An arginine on one strand of Legionella pneumophila ribosomal protein uL24 is the landmark of this site: both chains of the starting antibody Fv form backbone hydrogen bonds with it. All structures and outcomes here are model predictions, and none has been tested at the bench.

Target sequence: MKRIKSGDEVIVIAGKSKGHIGKVLRVIDDAVVVEGGNLIKKHIKPNPQKPENKGGIITREAPLHVSNVAHYNPVTKKADKVGFKYLESNGVSKKVRYYKSNNEIIDRI

Starting Fv: VH: QVQLVQSGAEVKKPGASVKVSCKAFGYNFTEYDIHWVRQAPGQGLEWVGWINYNTGKTNYAQKFQGRVTMTRDTSISTAYMELSRLRSDDTAVYYCARDLGLGLGLGIWGQGTMVTVSS VL: DIQMTQSPSSVSASVGDRVTIACRASESVEVFLNWYQQRPGKAPQLLIYAANFLKSGVPSRFSGSGSGTDFTLTINSLQPEDFATYYCQQSKEYPWTFGGGTKLEIK

Here is the predicted structure of the unmutated complex.
């Protein structure tokens, strides 16, 4: 089970974007893309195949290593560690994530 | 097991069209874009274009603009690439490949479809 | 279009060797540079994305480095299954473009 998933609220704990809080847009192996994190300018050339695209500069999130982000606990307003535990439903054990600082379950539904 | 399975080899005459299919297995087809990459015999890789599976938006390399059409059918998790007005230099293996997400690279590849264009 | 130049075009090496393959972009691609391996008769497989992130399932003897215009793929302790063609590819802007390939042959 992965510690960090798309949609999670995280805080960057190392690197140029340290302190940034944002939603995980994508998780790929050990890479995490965080909304607004690790921004890189992308120069877009005009596309003659699509005349409405005039080009310009746009911002793109570069991936961060998963070790450089932590869960952001919205109650404590701090970086937090996650634990794993099993919840039983209809005789089936399901592994869920929880915030270690206040035992709140992260995985809903 | 995530995989992309492509249609079989095609032999075509110059001027004809070919439509290659790419069926996805083992993941939510609406979460990942599909790219098409070709490789002429003994040559390197050439990006043809992509389709956003959710919106149907496409982007084609300029050399194929006007000759290539990429579509998808969400009900059967299948992407298609159609190339028209075929020339002998369109002879290649055509691959479909799944984006990692956010345009970061091509993580899952189909087995390839050989298209031979000869008179 | 961003042109990608690989060197060398081929390399001959022995099992256990360290091999380095270079890729140069005609303009900055920042970190948006990927590496693929293609074994004869097979589809390409992703090794490294975003310059230095190792794709899941790829052996740790593979590594990538660089940013901007100059990138390197390194294979430490070459294994028999590593004899293949390697391609770099930029994903900074469309059209995506590949390097010309580097064929790694057994000595």
């Amino acid at each position: 089970m992965k510690r960090i998933k798309s949609g999670d609220e995280v805080i960057v704990i190392a690197g140029k974007s340290k302190g940034h809080i944002g939603k995980v847009l994508r998780v790929i192996d050990d890479a995490v893309v965080v909304e607004g994190g690790n921004l890189i300018k992308k120069h877009i050339k005009p596309n003659p195949q699509k005349p409405e695209n005039k080009g310009g500069i746009i911002t793109r999130e570069a991936p961060l290593h998963v070790s450089n982000v932590a869960h952001y606990n919205p109650v404590t307003k701090k970086a937090d560690k996650v634990g794993f535990k099993y919840l039983e439903s209809n005789g089936v054990s399901k592994k869920v994530r929880y915030y270690k600082s206040n035992n709140e379950i992260i995985d809903r539904i | 097991q995530v995989q992309l399975v492509q249609s079989g080899a095609e032999v075509k005459k110059p001027g004809a069209s070919v439509k290659v299919s790419c069926k996805a297995f083992g993941y939510n087809f609406t979460e990942y874009d599909i790219h098409w990459v070709r490789q002429a015999p003994g040559q390197g890789l050439e990006w043809v274009g992509w389709i956003n599976y959710n919106t149907g938006k496409t982007n084609y390399a300029q050399k194929f603009q006007g000759r290539v059409t990429m579509t998808r059918d969400t009900s059967i998790s299948t992407a298609y690439m159609e190339l028209s007005r075929l020339r002998s230099d369109d002879t290649a293996v055509y691959y479909c490949a799944r984006d990692l997400g956010l345009g970061l690279g091509l993580g899952i590849w189909g087995q390839g479809t050989m298209v031979t264009v000869s008179s | 279009d961003i042109q990608m130049t690989q060197s060398p075009s081929s390399v001959s090496a022995s099992v256990g060797d360290r091999v380095t393959i270079a890729c140069r972009a005609s303009e900055s691609v920042e970190v948006f540079l990927n590496w693929y391996q293609q074994r004869p008769g097979k589809a390409p497989q992703l090794l490294i994305y975003a310059a230095n992130f190792l794709k899941s399932g790829v052996p740790s003897r593979f590594s990538g480095s660089g940013s901007g215009t100059d990138f390197t793929l390194t294979i430490n302790s070459l294994q028999p299954e590593d004899f293949a063609t390697y391609y770099c590819q930029q994903s900074k802007e469309y059209p995506w473009t590949f390097g010309g390939g580097t064929k790694l042959e057994i000595k």

H: and L: mark the binder's heavy and light chains, each numbered sequentially. Residues without a prefix, including that arginine, R60, belong to the target. Each mutant is made from and compared with the working design, meaning the best so far.

Once H:L102G is made, the binder is predicted to grip far more loosely than the start. This CDR-H3 leucine rests against V33 while its backbone hydrogen bonds to R60. With glycine, no reliable pose emerges. Removing the side chain probably costs both hydrophobic contact and some of the stiffness that holds the loop near R60.

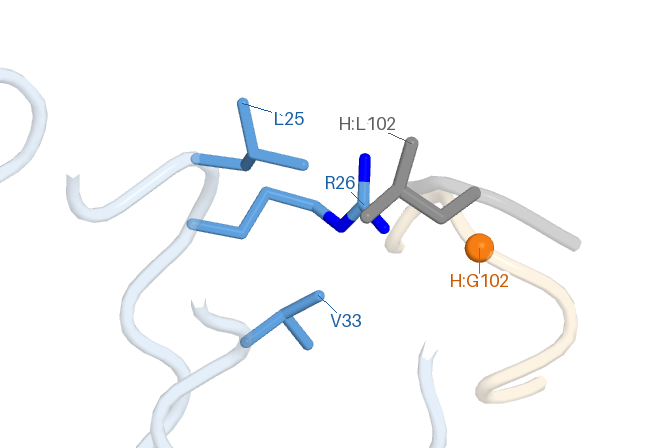
H:L102G, with the old side chain gray, the new residue orange and target L25, R26 and V33 blue. Dashes in these pictures mark polar contacts in a single prediction; the text counts only contacts that most of the models share.

With L:F32E, predicted binding suffers. The CDR-L1 phenylalanine lies across I40, R60 and A62, whereas the glutamate mutant cannot be placed with confidence. A nearby arginine is apparently not enough to make an acid useful on this partly nonpolar surface.

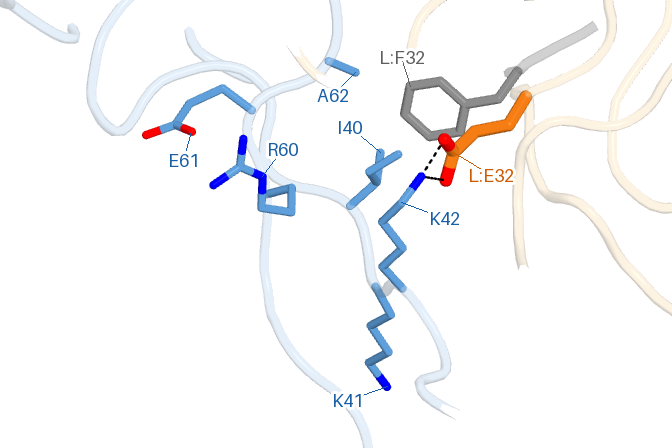
L:F32E beside target I40, R60 and A62.

Versus the working design, L:F53E is expected to bind far worse. The CDR-L2 ring covers D30, A31, P63, L64 and H65, and the mutant has no dependable pose. Glutamate likely gives up that broad packing while bringing a negative charge close to D30.

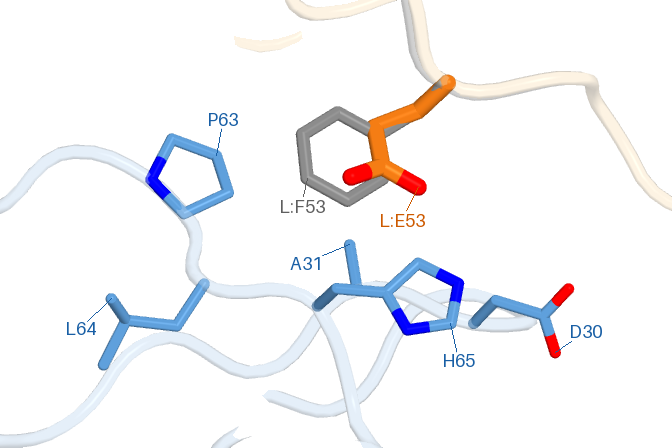
L:F53E laid onto the earlier design's pose, with target D30, A31, P63, L64 and H65.

H:L100F loosens the modelled grip. Phenylalanine keeps this CDR-H3 leucine's contact with I28 and adds a backbone hydrogen bond to R26. However, H:E31 loses its own bond to R26, L:F32 leaves A62, and the L:K55 salt bridge to D29 breaks. The bulkier ring seems to fit at the expense of contacts elsewhere.

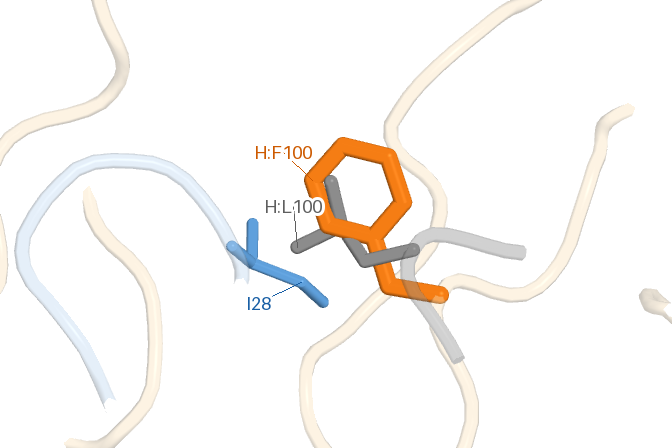
H:L100F next to target I28.

With L:S91T, computed binding improves, and this mutant becomes the working design. Serine and threonine make the same backbone hydrogen bond from CDR-L3 to R60, so the contacts don't explain the gain. The extra methyl group may help settle the loop.

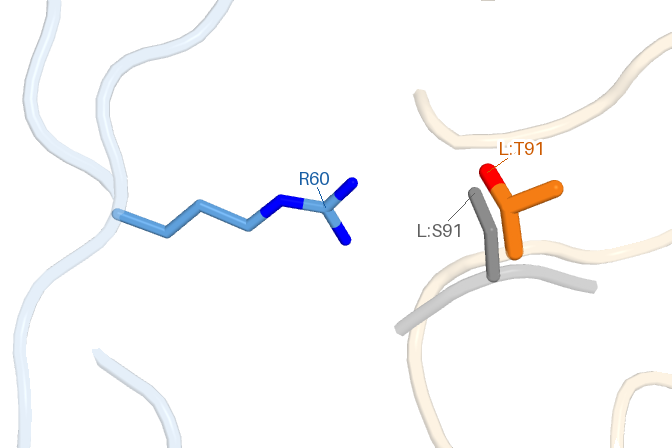
L:S91T next to target R60.

Against this new working design, L:F32Q is predicted to bind worse. Glutamine keeps only I40 of the ring's packing partners, and hydrogen bonds to K42 and the K41 backbone. The pose shifts: H:Y32 engages R26 as H:L102 leaves it, H:G103 bonds to K42, and both H:L102 and H:G103 lose their backbone bonds to R60. The new polar contacts apparently don't repay those losses.

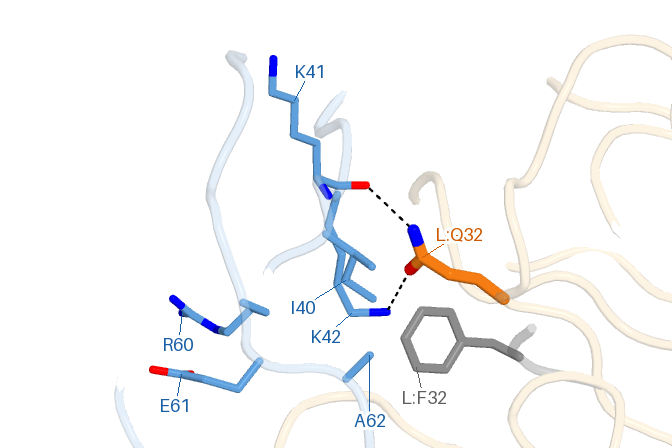
L:F32Q among target I40, K41, K42 and R60.

Once H:L104N is in place, the expected hold is weaker. Asparagine still touches I28 and P63, as this CDR-H3 leucine does, but H:L102 comes off R26 and H:G103 loses its bond to R60. A polar amide is probably a poor partner for these nonpolar side chains, even when it reaches them.

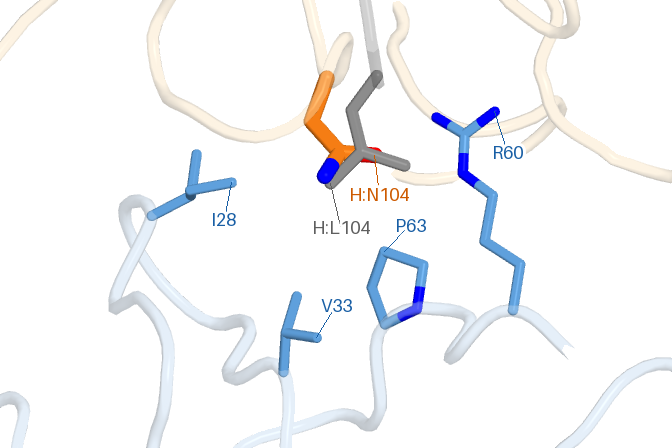
H:L104N with target I28, V33, R60 and P63.

For L:F32N, predicted binding suffers badly. The ring's packing against I40, R60 and A62 gives way to a complex too uncertain to read, so the contacts can't say why asparagine costs so much.

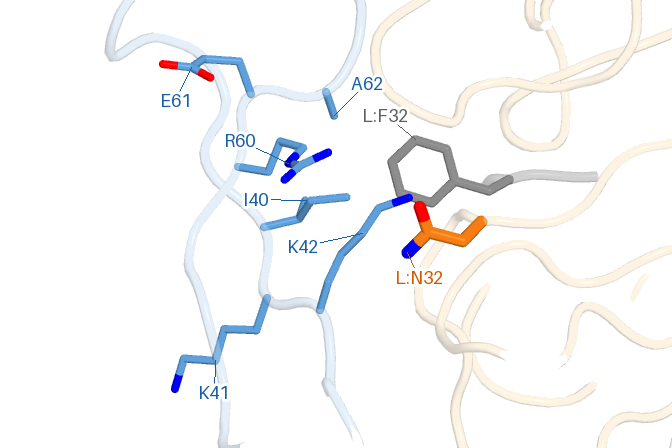
L:F32N near target I40, R60 and A62.

Compared with the working design, L:T91Q binds far worse in the model. Threonine's backbone bonds to R60, while glutamine leaves the binder without a convincing pose. Its longer side chain may not fit where the main chain approaches the arginine.

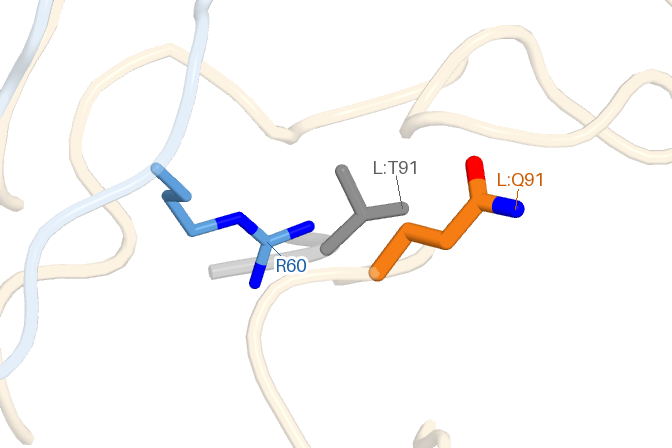
L:T91Q beside target R60.

L:Y49L tightens the predicted grip and is carried forward. This framework tyrosine touches I28 and A31 and hydrogen bonds to the I28 backbone. Leucine retains just the packing against I28, while L:F53 regains a contact with D30 seen in the start. A smaller hydrophobe may seat CDR-L2 well enough to outweigh the lost bond.

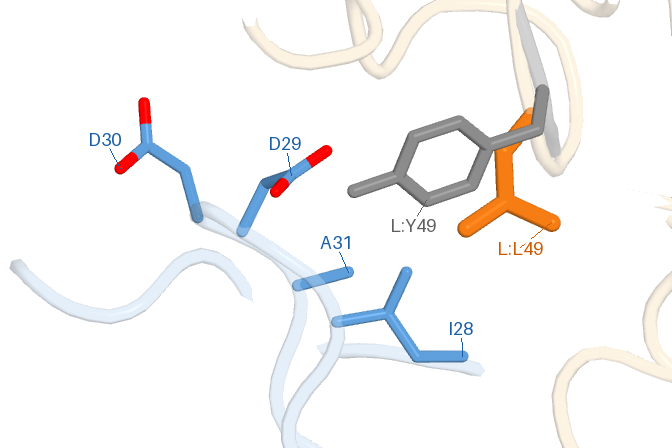
L:Y49L with target I28, D29, D30 and A31.

As for H:G103S, computed binding is essentially unaffected, so glycine stays. Either residue bonds to R60 through its backbone, which suggests that this part of CDR-H3 has room for a small side chain but little use for it.

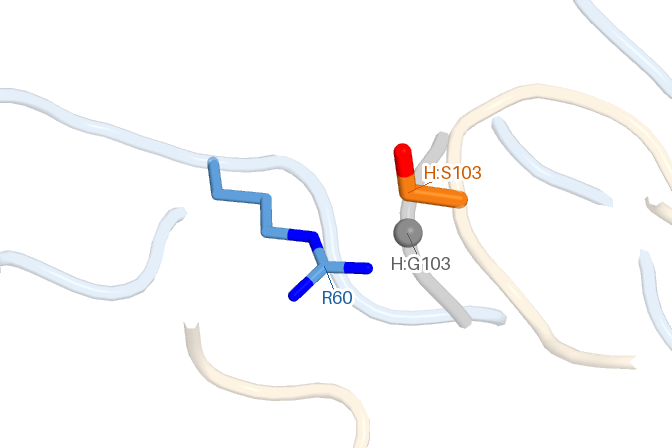
H:G103S next to target R60.

Relative to the working design, H:L104Q is expected to bind worse. Leucine spans I28 and P63, but glutamine keeps only I28, and a new contact between H:L102 and target L25 doesn't compensate. As with asparagine, polarity looks like the problem.

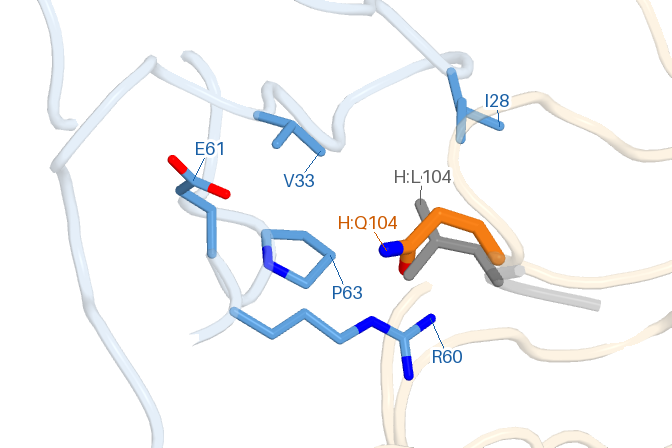
H:L104Q among target I28, V33, R60 and P63.

Make L:F53N and the modelled grip is far looser. The ring's spread over D30, A31 and P63 through H65 is replaced by no trustworthy pose. Since a neutral amide fares much like glutamate, losing the large nonpolar face probably matters more than charge.

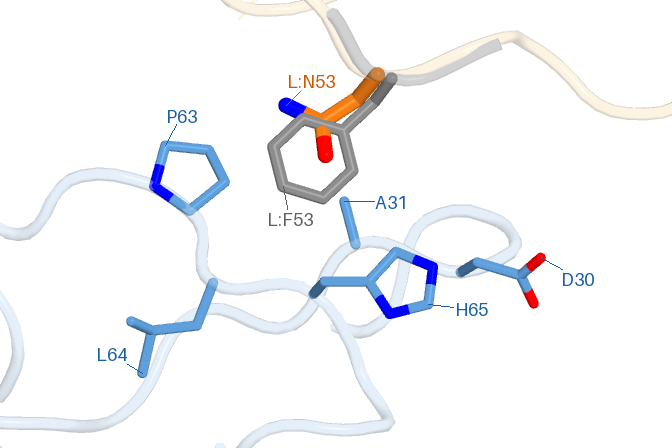
L:F53N beside target D30, A31, P63, L64 and H65.

With L:K92I, predicted binding improves, and the mutation joins the working design. Both side chains lean on K42 from CDR-L3, but with isoleucine, L:E27 gains a salt bridge to K42 and H:L102 reaches target L25. Removing a positive charge beside the target's lysine plausibly eases repulsion and lets the glutamate pair with it.

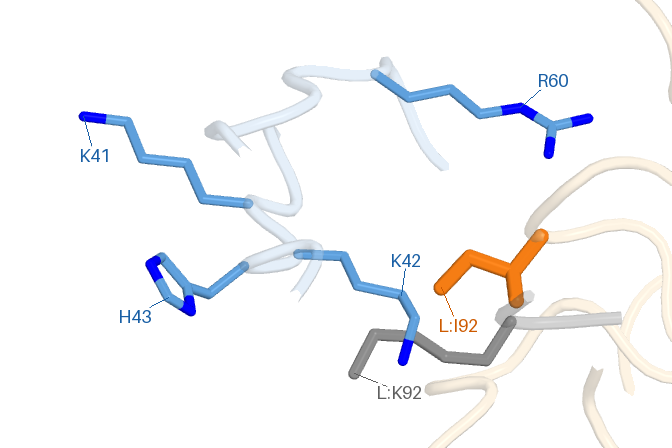
L:K92I with target K41, K42, H43 and R60.

Versus that design, L:F32T is computed to bind about equally well, and phenylalanine is kept. Threonine only grazes I40 and R60 and misses A62, while H:L102 loses its R26 contact and R60 bond. The contacts don't explain this tolerance. Threonine's compact, partly nonpolar shape might help, but it also sits in a different background from the earlier substitutions here.

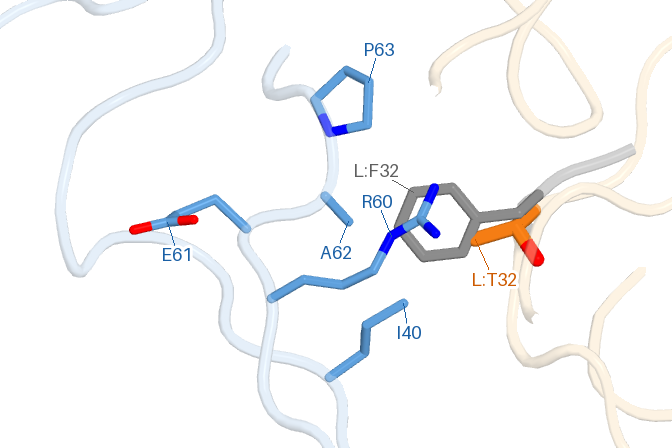
L:F32T near target I40, R60 and A62.

Once H:L104R is made, the binder is expected to hold far more loosely. Leucine's fit against I28 and P63 gives way to an unresolved pose. Arginine is probably too long and too polar for this patch, and R60 may repel it.

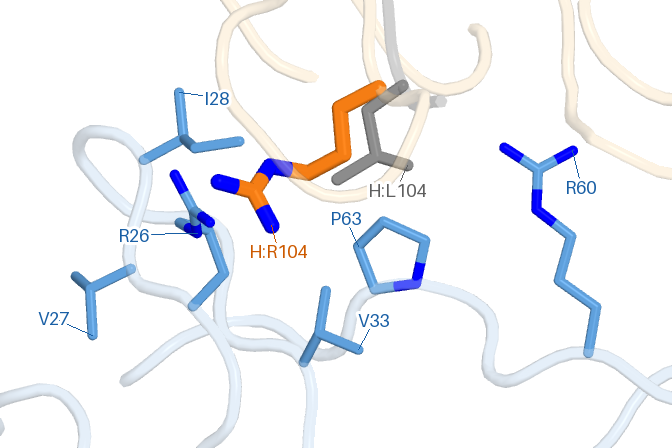
H:L104R laid onto the earlier design's pose, with target I28, V33, R60 and P63.

With L:T91D, predicted binding is about unchanged, and threonine remains. Aspartate makes the same backbone bond to R60 and gains no salt bridge. Taken with serine and glutamine, this suggests that size and shape matter more here than charge.

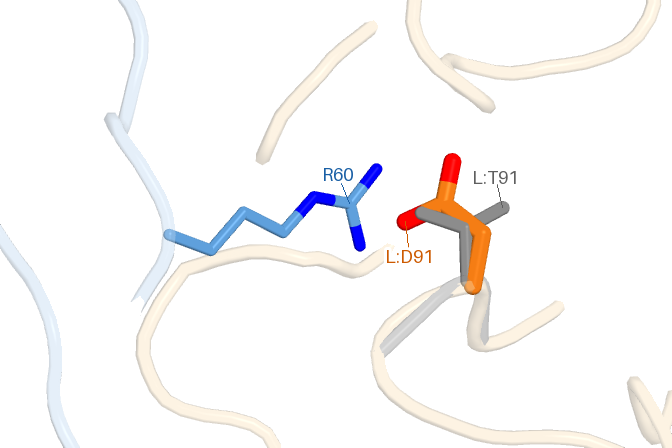
L:T91D beside target R60.

The best design overall combines L:S91T, L:Y49L and L:K92I. It is predicted to bind far better than the start, with a confidently modelled interface.

Final Fv: VH: QVQLVQSGAEVKKPGASVKVSCKAFGYNFTEYDIHWVRQAPGQGLEWVGWINYNTGKTNYAQKFQGRVTMTRDTSISTAYMELSRLRSDDTAVYYCARDLGLGLGLGIWGQGTMVTVSS VL: DIQMTQSPSSVSASVGDRVTIACRASESVEVFLNWYQQRPGKAPQLLILAANFLKSGVPSRFSGSGSGTDFTLTINSLQPEDFATYYCQQTIEYPWTFGGGTKLEIK

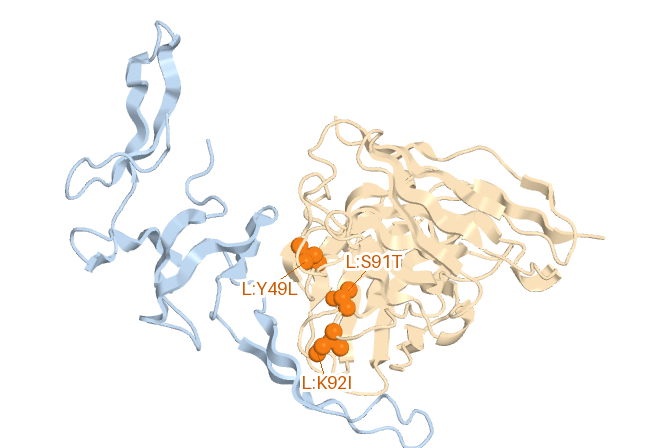
The final complex, with the target pale blue, the binder pale orange and side chains that differ from the start as orange spheres.

For this target, the predictions favor backbone hydrogen bonds to R60 surrounded by nonpolar packing. The bonds come from H:L102, H:G103 and L:T91. Keep the latter two compact: glycine or serine at H:103, and threonine or aspartate at L:91. Leucine is favored at H:102 against target L25, R26 and V33, at H:100 and L:49 against I28, and at H:104 across I28 and P63. L:53 wants its aromatic ring over the P63 loop, whereas L:32 accepts phenylalanine or threonine. Charges pair up around this core, L:K55 with D29 and L:E27 with K42, alongside an uncharged hydrophobe at L:92.

The predictions argue against polar or charged replacements at H:104 and L:53, glycine at H:102, a bulky ring at H:100, a long side chain at L:91, and glutamate or either amide at L:32.